# Side-chain changes in a nanobody against a bacterial Hpt domain protein

An asparagine on a helix of the target, a bacterial Hpt domain protein, lay where the nanobody's CDR2 and CDR3 loops met. All structures and binding effects here were computed and would need experimental confirmation.

Target sequence: MNFNEMAETIGLDEQDFREMAELFVSVGVADLDKLREAYANRNCQGVVMSAHSLKGASANLGFNDIYEIARRVEADARAQKLDGAGEAIGELERKLAGISAALGHH

Starting nanobody: EVQLQASGGGLVQAGGSLRLSCAASRSLFRLGTMGWYRQAPGKQRELVASINLPGITDYPDSVKGRFAISRDNAENTVYLQMNSLKPEDTAVYYCNTENLRREEFWGQGTQVTVSS

In silico complex, binder last:
Amino acid sequence: MNFNEMAETIGLDEQDFREMAELFVSVGVADLDKLREAYANRNCQGVVMSAHSLKGASANLGFNDIYEIARRVEADARAQKLDGAGEAIGELERKLAGISAALGHH
Amino acid sequence: EVQLQASGGGLVQAGGSLRLSCAASRSLFRLGTMGWYRQAPGKQRELVASINLPGITDYPDSVKGRFAISRDNAENTVYLQMNSLKPEDTAVYYCNTENLRREEFWGQGTQVTVSS
């Protein structure tokens, strides 16, 4: 993960990007918790809302792998399909943890 | 210290052009999606353009092809170029931003008046 390259792509210096990535992890963990709760309750609209939030935040910072997972979960939930959401939650958790580790947290 | 300063409004004849600008604090601009909304008397506020941090834009059909949003991250400024203006475009135009926490911040409006 190259934060300097990612920052350059969106016109930020690396320090600013790292600060936004810290916020992204914090917000993303909260969104993922909401997504997990909505999924456990079979609440498709709750899944749509939380996946939509994560999609938008990831798009702003160029976390394209998280963006694609969130986009797919959102689209499926709008179609009342939750079959892949459990696996997606696990993937999202691992990717957020990976960003956190890259920021120097454990 | 969230500060949004919209400017560039005025009176213009139909078919004319106008460029709005909105300057924002560095942290606010770099944290989110920025947009332009408008509100005519007696009507609900409506989105006319949005742009996210990488520069991806969105427009409603009513202005698509006539309005263009752009941003300058180095100057913390967003612009709205309005071409082929119609009397129906007469409104107060507002800029806003939404950070990653989905907190919204609004600038003061600027009046755009398009005469026949």

That asparagine, Asn60, touched binder Leu53, Pro54 and Leu100. Leu100 also rested against target Met20, Leu23, Phe24 and Ala57, while binder Arg26 in CDR1 formed salt bridges with target Asp13 and Asp16.

## The hydrophobic patch and its charged flanks

Following p.Arg26Glu + p.Leu100Glu, the nanobody was predicted to bind far less tightly. No reliable pose emerged. One glutamate probably repelled the target's aspartates while the other placed charge on its hydrophobic patch.

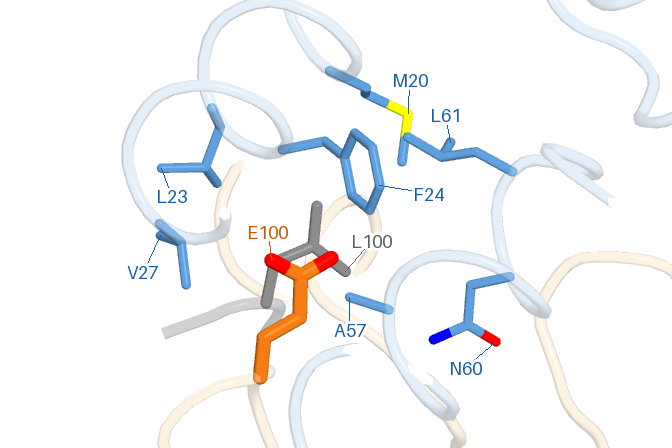
Binder p.Leu100Glu near target Met20, Leu23 and Phe24, with the old side chain gray, the new orange and target residues blue. Here and below, any dashes link polar atoms that lie close in one sampled model; the text goes by what most predictions agree on, which may be fewer bonds.

For p.Arg26His + p.Leu100Ser, predicted binding moved steeply downward from the start. The complex could not be modelled with confidence. Plausibly, serine was too small and polar for the patch, and histidine, usually uncharged, replaced arginine poorly.

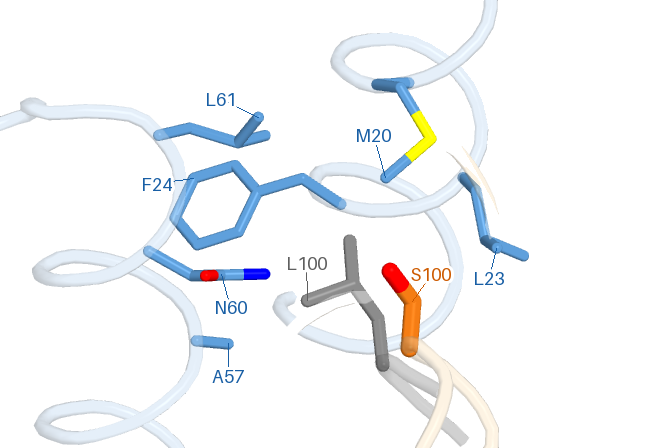
Binder p.Leu100Ser near target Met20, Phe24 and Ala57.

Introducing p.Ile56Thr + p.Arg102Glu raised predicted binding, and this design became the running best. Binder position 56 made no stable contact before or after. Glu102 kept a hydrogen bond to target Ser53 but lost arginine's salt bridge to target Asp31. Binder Arg26 and Leu53 also parted from target Asp16 and Ile10, respectively, so the contacts did not explain the gain.

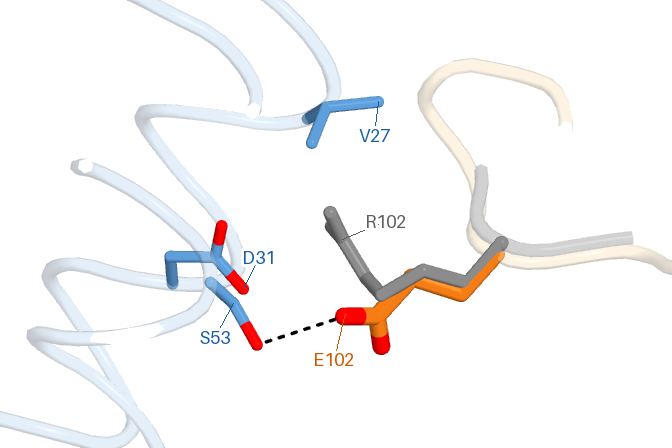
Binder p.Arg102Glu near target Val27, Asp31 and Ser53.

## Around target Asn60 and Asp16

The p.Thr33Asp + p.Leu53Asn changes hurt predicted binding and were dropped. Both positions still hydrogen-bonded to target Asn60, and Asn53 added a bond to its backbone. Binder Pro54 gained contact with target Ala59, but Leu100 lost its contact with Asn60. Stripping water from the new polar groups may have cost more than the added bond repaid.

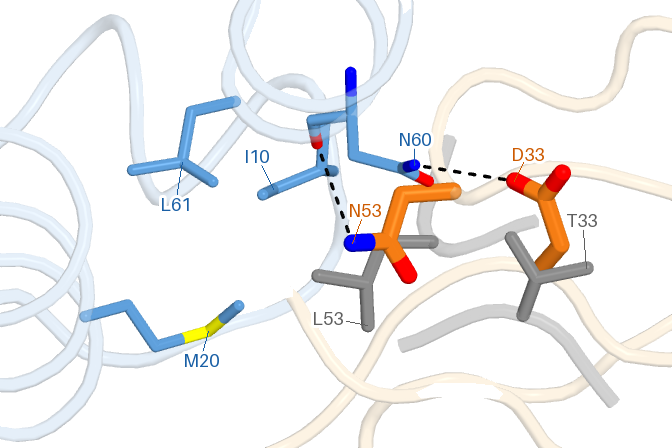
Binder p.Thr33Asp + p.Leu53Asn near target Ile10, Met20 and Asn60.

The p.Phe29Lys + p.Pro54Phe design was a large predicted setback, with no dependable pose. Phe29 had lain against target Leu12, Asp16 and Met20, and Pro54 against target Ile10 and Asn60. Charge at the first site or bulk at the second could have disrupted the fit.

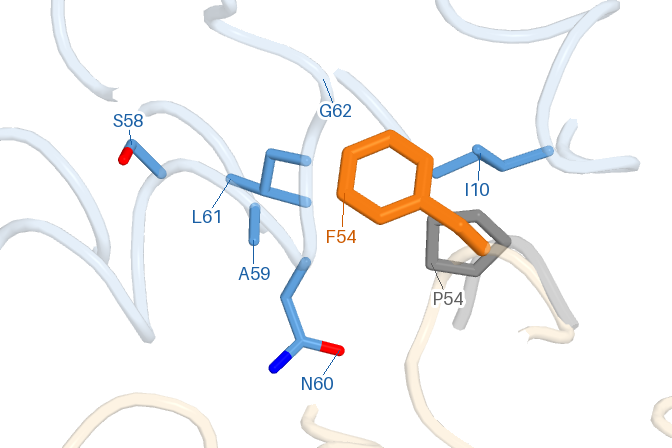
Binder p.Pro54Phe laid onto the earlier design's pose, near target Ile10, Ala59 and Asn60.

The p.Leu53Tyr + p.Glu102Trp variant was expected to bind far less avidly than the running best. Its placement was uncertain. Leu53 had held target Asn60 through packing and a backbone hydrogen bond, and Glu102 had bonded to target Ser53. Either aromatic ring may have been too large.

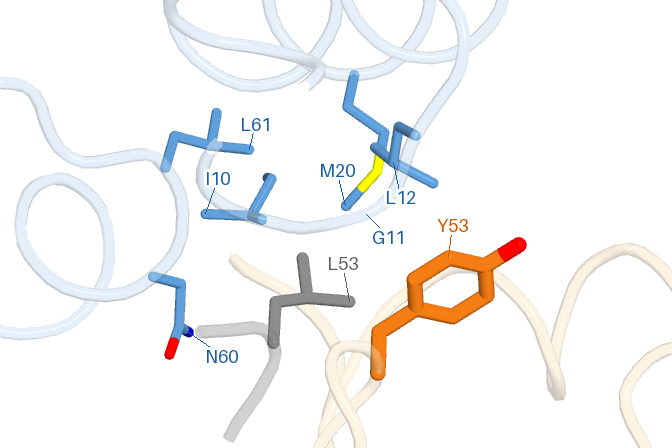
Binder p.Leu53Tyr near target Ile10, Met20 and Asn60.

Following p.Phe29Asn + p.Thr33Asn, the nanobody was predicted to bind more tightly, and both changes were carried forward. Asn29 still touched target Leu12, left Met20, and hydrogen-bonded to Asp16, where phenylalanine had only packed. Asn33 preserved the bond to target Asn60. An amide plausibly suited the target's carboxylate better than a ring, although neither change was tested alone.

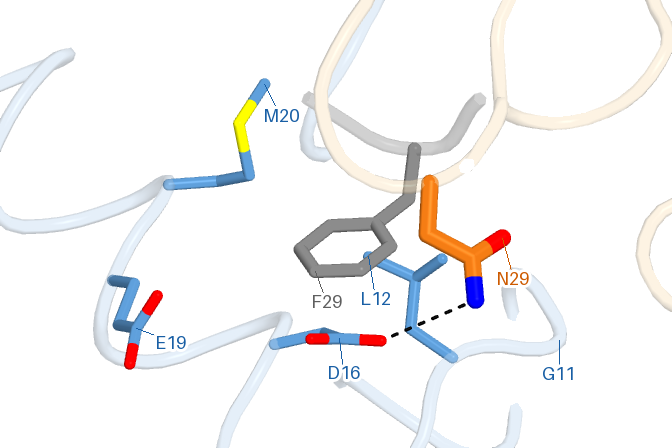
Binder p.Phe29Asn near target Leu12, Asp16 and Met20.

With p.Asn33His + p.Glu102Arg, computed binding turned sharply downward. Arg102 regained the salt bridge to target Asp31 but lacked the Ser53 bond, and His33 merely grazed target Asn60. Binder Asn29 lost its bond to target Asp16, and binder Leu100 its packing against target Phe24 and Asn60. The restored charge pair apparently could not offset this wider loosening.

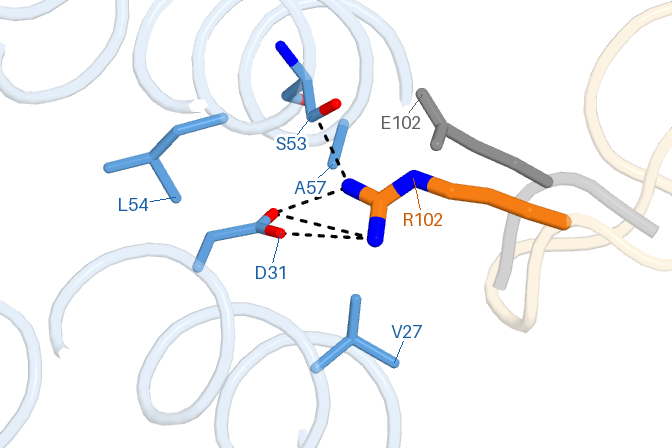
Binder p.Glu102Arg near target Asp31 and Ser53.

## The CDR3 and CDR2 contact surfaces

Introducing p.Asn52Met + p.Leu100Tyr greatly lowered predicted binding and left no trustworthy pose. Asn52 had only brushed target Ala59 and Asn60, whereas Leu100 had covered the hydrophobic patch. Tyrosine may have crowded that surface, though methionine could also have contributed.

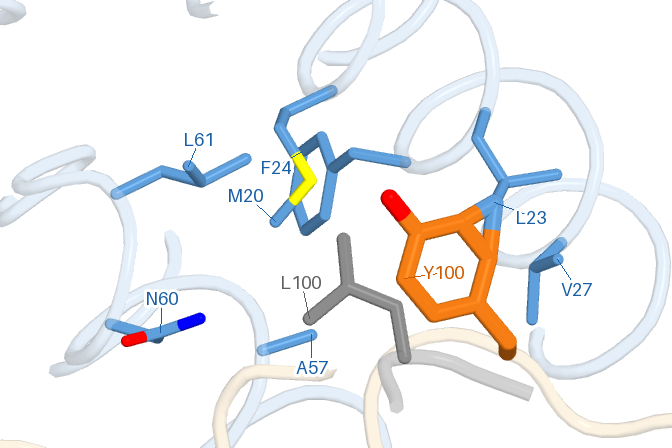
Binder p.Leu100Tyr near target Leu23, Phe24 and Ala57.

The p.Leu100Val + p.Arg101Lys changes severely hurt predicted binding. Although both were conservative, the model found no convincing arrangement. The shorter, β-branched valine perhaps failed to reach into the patch, and lysine may not have reproduced arginine's packing against target Leu23.

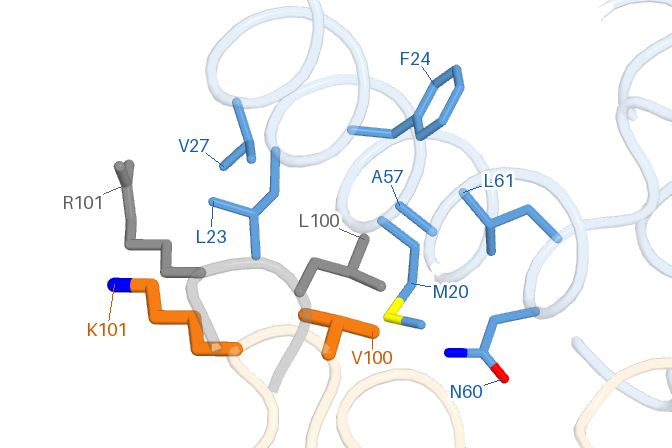
Binder p.Leu100Val + p.Arg101Lys near target Leu23, Phe24 and Val27.

The p.Pro54Ala + p.Thr56Ala design was predicted to be roughly neutral and was not retained. Ala54 kept contact with target Ile10 and exchanged packing on Asn60 for a hydrogen bond between backbones, while binder Asn52 settled against Asn60. Position 56 still lacked a steady partner. A small residue thus seemed an adequate substitute for proline.

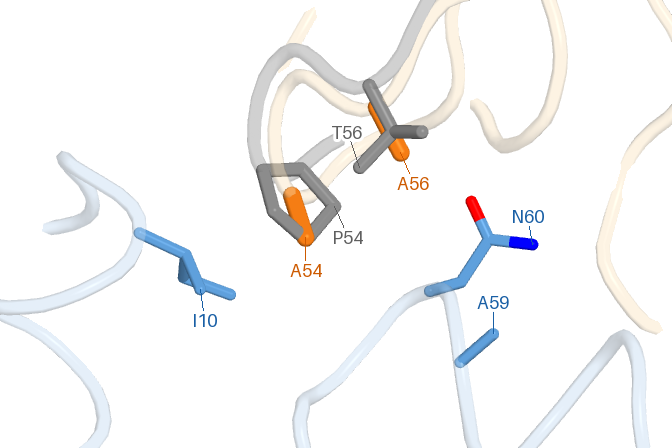
Binder p.Pro54Ala + p.Thr56Ala near target Ile10, Ala59 and Asn60.

The p.Arg30Tyr + p.Leu100Val variant was expected to bind much less avidly than the running best, and could not be docked reliably. Tyrosine could not maintain Arg30's salt bridges to target Asp16 and Glu19. Valine's presence in another poor design suggested, without proving, that the patch needed leucine's reach.

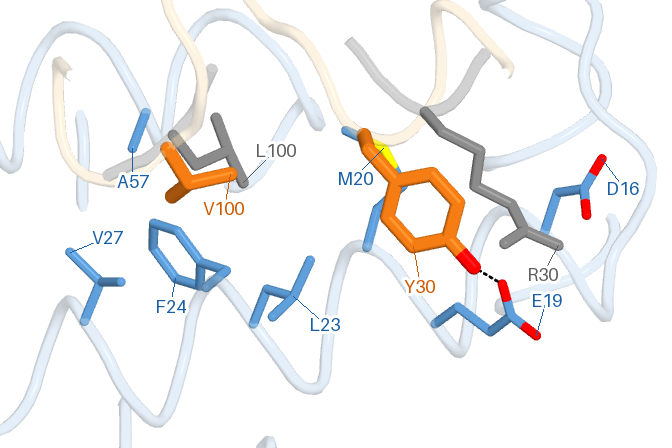
Binder p.Arg30Tyr + p.Leu100Val near target Asp16, Glu19 and Phe24.

Following p.Asn33Gln + p.Pro54Asn, predicted binding was far weaker and the pose unresolved. Both original residues had touched target Asn60. Glutamine's extra methylene may have misplaced its amide, or asparagine may have been too polar beside target Ile10.

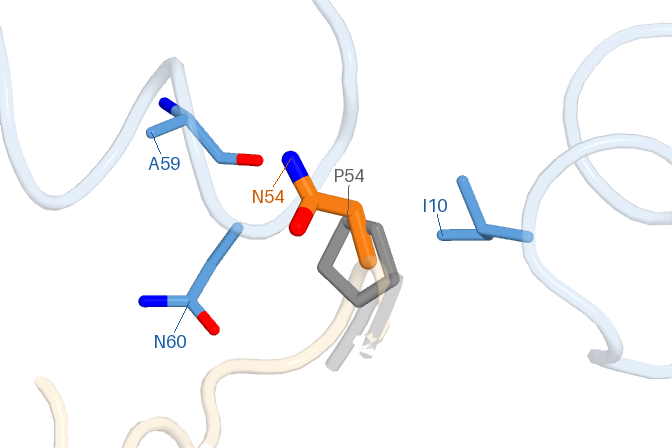
Binder p.Pro54Asn laid onto the earlier design's pose, near target Ile10 and Asn60.

## CDR1 and the acidic edge

For p.Arg30Gln + p.Leu31Tyr, the predicted direction of binding was downward. Gln30 traded the salt bridges for a hydrogen bond to target Glu19 and packing against Met20. Tyr31 lost leucine's faint contact with target Met20, and binder Leu100 drew away from target Asn60. Which loss mattered was unclear.

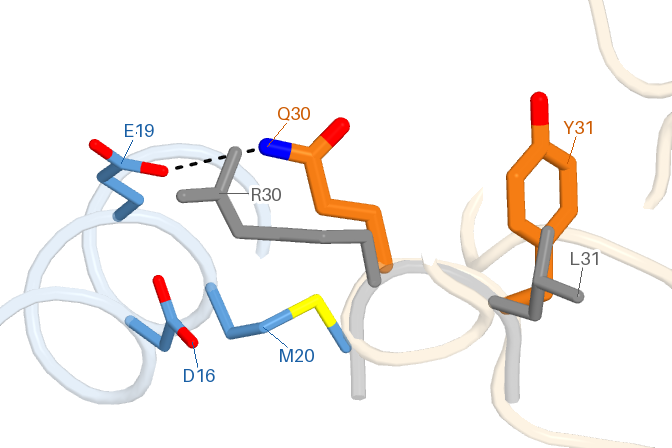
Binder p.Arg30Gln + p.Leu31Tyr near target Asp16, Glu19 and Met20.

Introducing p.Arg30Gly + p.Gly32Ala left predicted binding about intact, and the running best stood. Gly30 lost the salt bridges and only skimmed target Leu23. Binder Asn29 released target Leu12 and Asp16, and binder Leu100 released Asn60. In possible compensation, Ala32 packed against target Asn60, which glycine had scarcely reached, and binder Asn73 bonded to the backbone of target Ile10. Arg30's salt bridges therefore appeared dispensable.

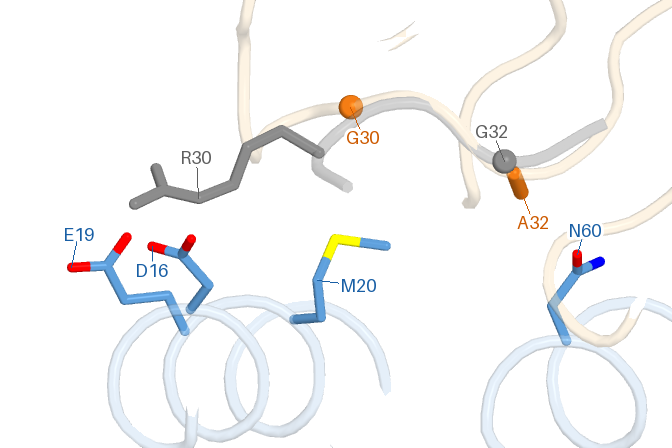
Binder p.Arg30Gly + p.Gly32Ala near target Asp16, Glu19 and Asn60.

The p.Asn29Leu + p.Pro54Asp changes badly hurt predicted binding, yielding no credible pose. Leucine could not hydrogen-bond to target Asp16, but phenylalanine had earlier been accommodated without that bond. A charge replacing proline against target Ile10 was thus the likelier cause.

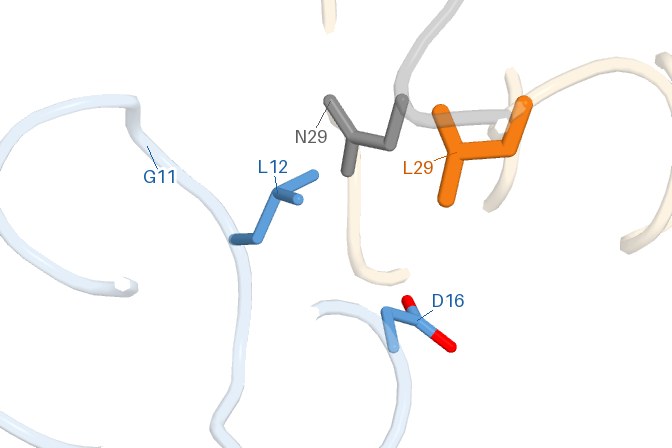
Binder p.Asn29Leu near target Gly11, Leu12 and Asp16.

The p.Leu31Ala + p.Glu104Gln design was a predicted improvement and was kept. Position 31 still only brushed target Met20, and position 104 still had no lasting contact. Elsewhere, binder Arg26 regained target Asp16, binder Arg30 packed against target Met20, and binder Asn73 bonded to the backbone of target Ile10. Binder Asn29 lost target Leu12 and Asp16, and Arg30 its bridge to target Glu19. The benefit was presumably indirect, through a resettled CDR1 or less negative charge facing an acidic target.

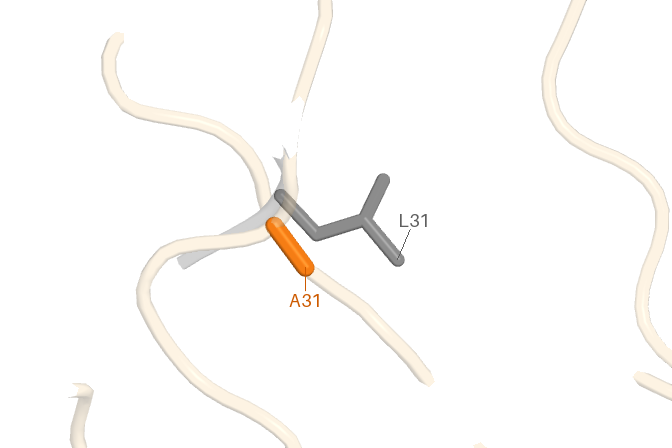
Binder p.Leu31Ala, with no target residue close enough to be drawn.

## The assembled interface

That last design was the best overall, predicted to bind far better than the start, with a confidently modelled interface. It carried p.Phe29Asn + p.Leu31Ala + p.Thr33Asn + p.Ile56Thr + p.Arg102Glu + p.Glu104Gln.

Final nanobody: EVQLQASGGGLVQAGGSLRLSCAASRSLNRAGNMGWYRQAPGKQRELVASINLPGTTDYPDSVKGRFAISRDNAENTVYLQMNSLKPEDTAVYYCNTENLREEQFWGQGTQVTVSS

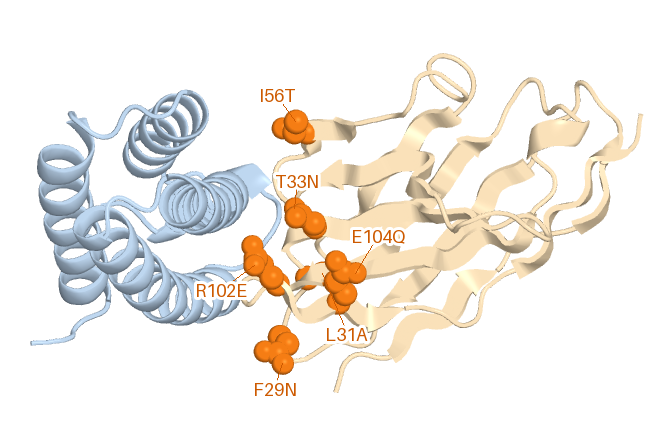
The final complex, with the target pale blue, the binder pale orange and side chains differing from the start as orange spheres.

The predictions favored leucine at binder position 100, against target Met20, Leu23, Phe24, Ala57, Asn60 and Leu61, with binder Arg101 alongside on Leu23. Around target Asn60, they favored a compact, neutral hydrogen-bonding residue at binder position 33, leucine at 53, and proline or alanine at 54. At the edges, the preferred design paired binder Arg26 with target Asp16 and binder Glu102 with target Ser53, and had small residues at 29 and 31.

Because changes came in pairs, these preferences remained inferences. Predicted binding fell whenever Leu100 was replaced, position 33 grew beyond asparagine, or position 54 became bulky or polar, and an added salt bridge or hydrogen bond did not guarantee a gain.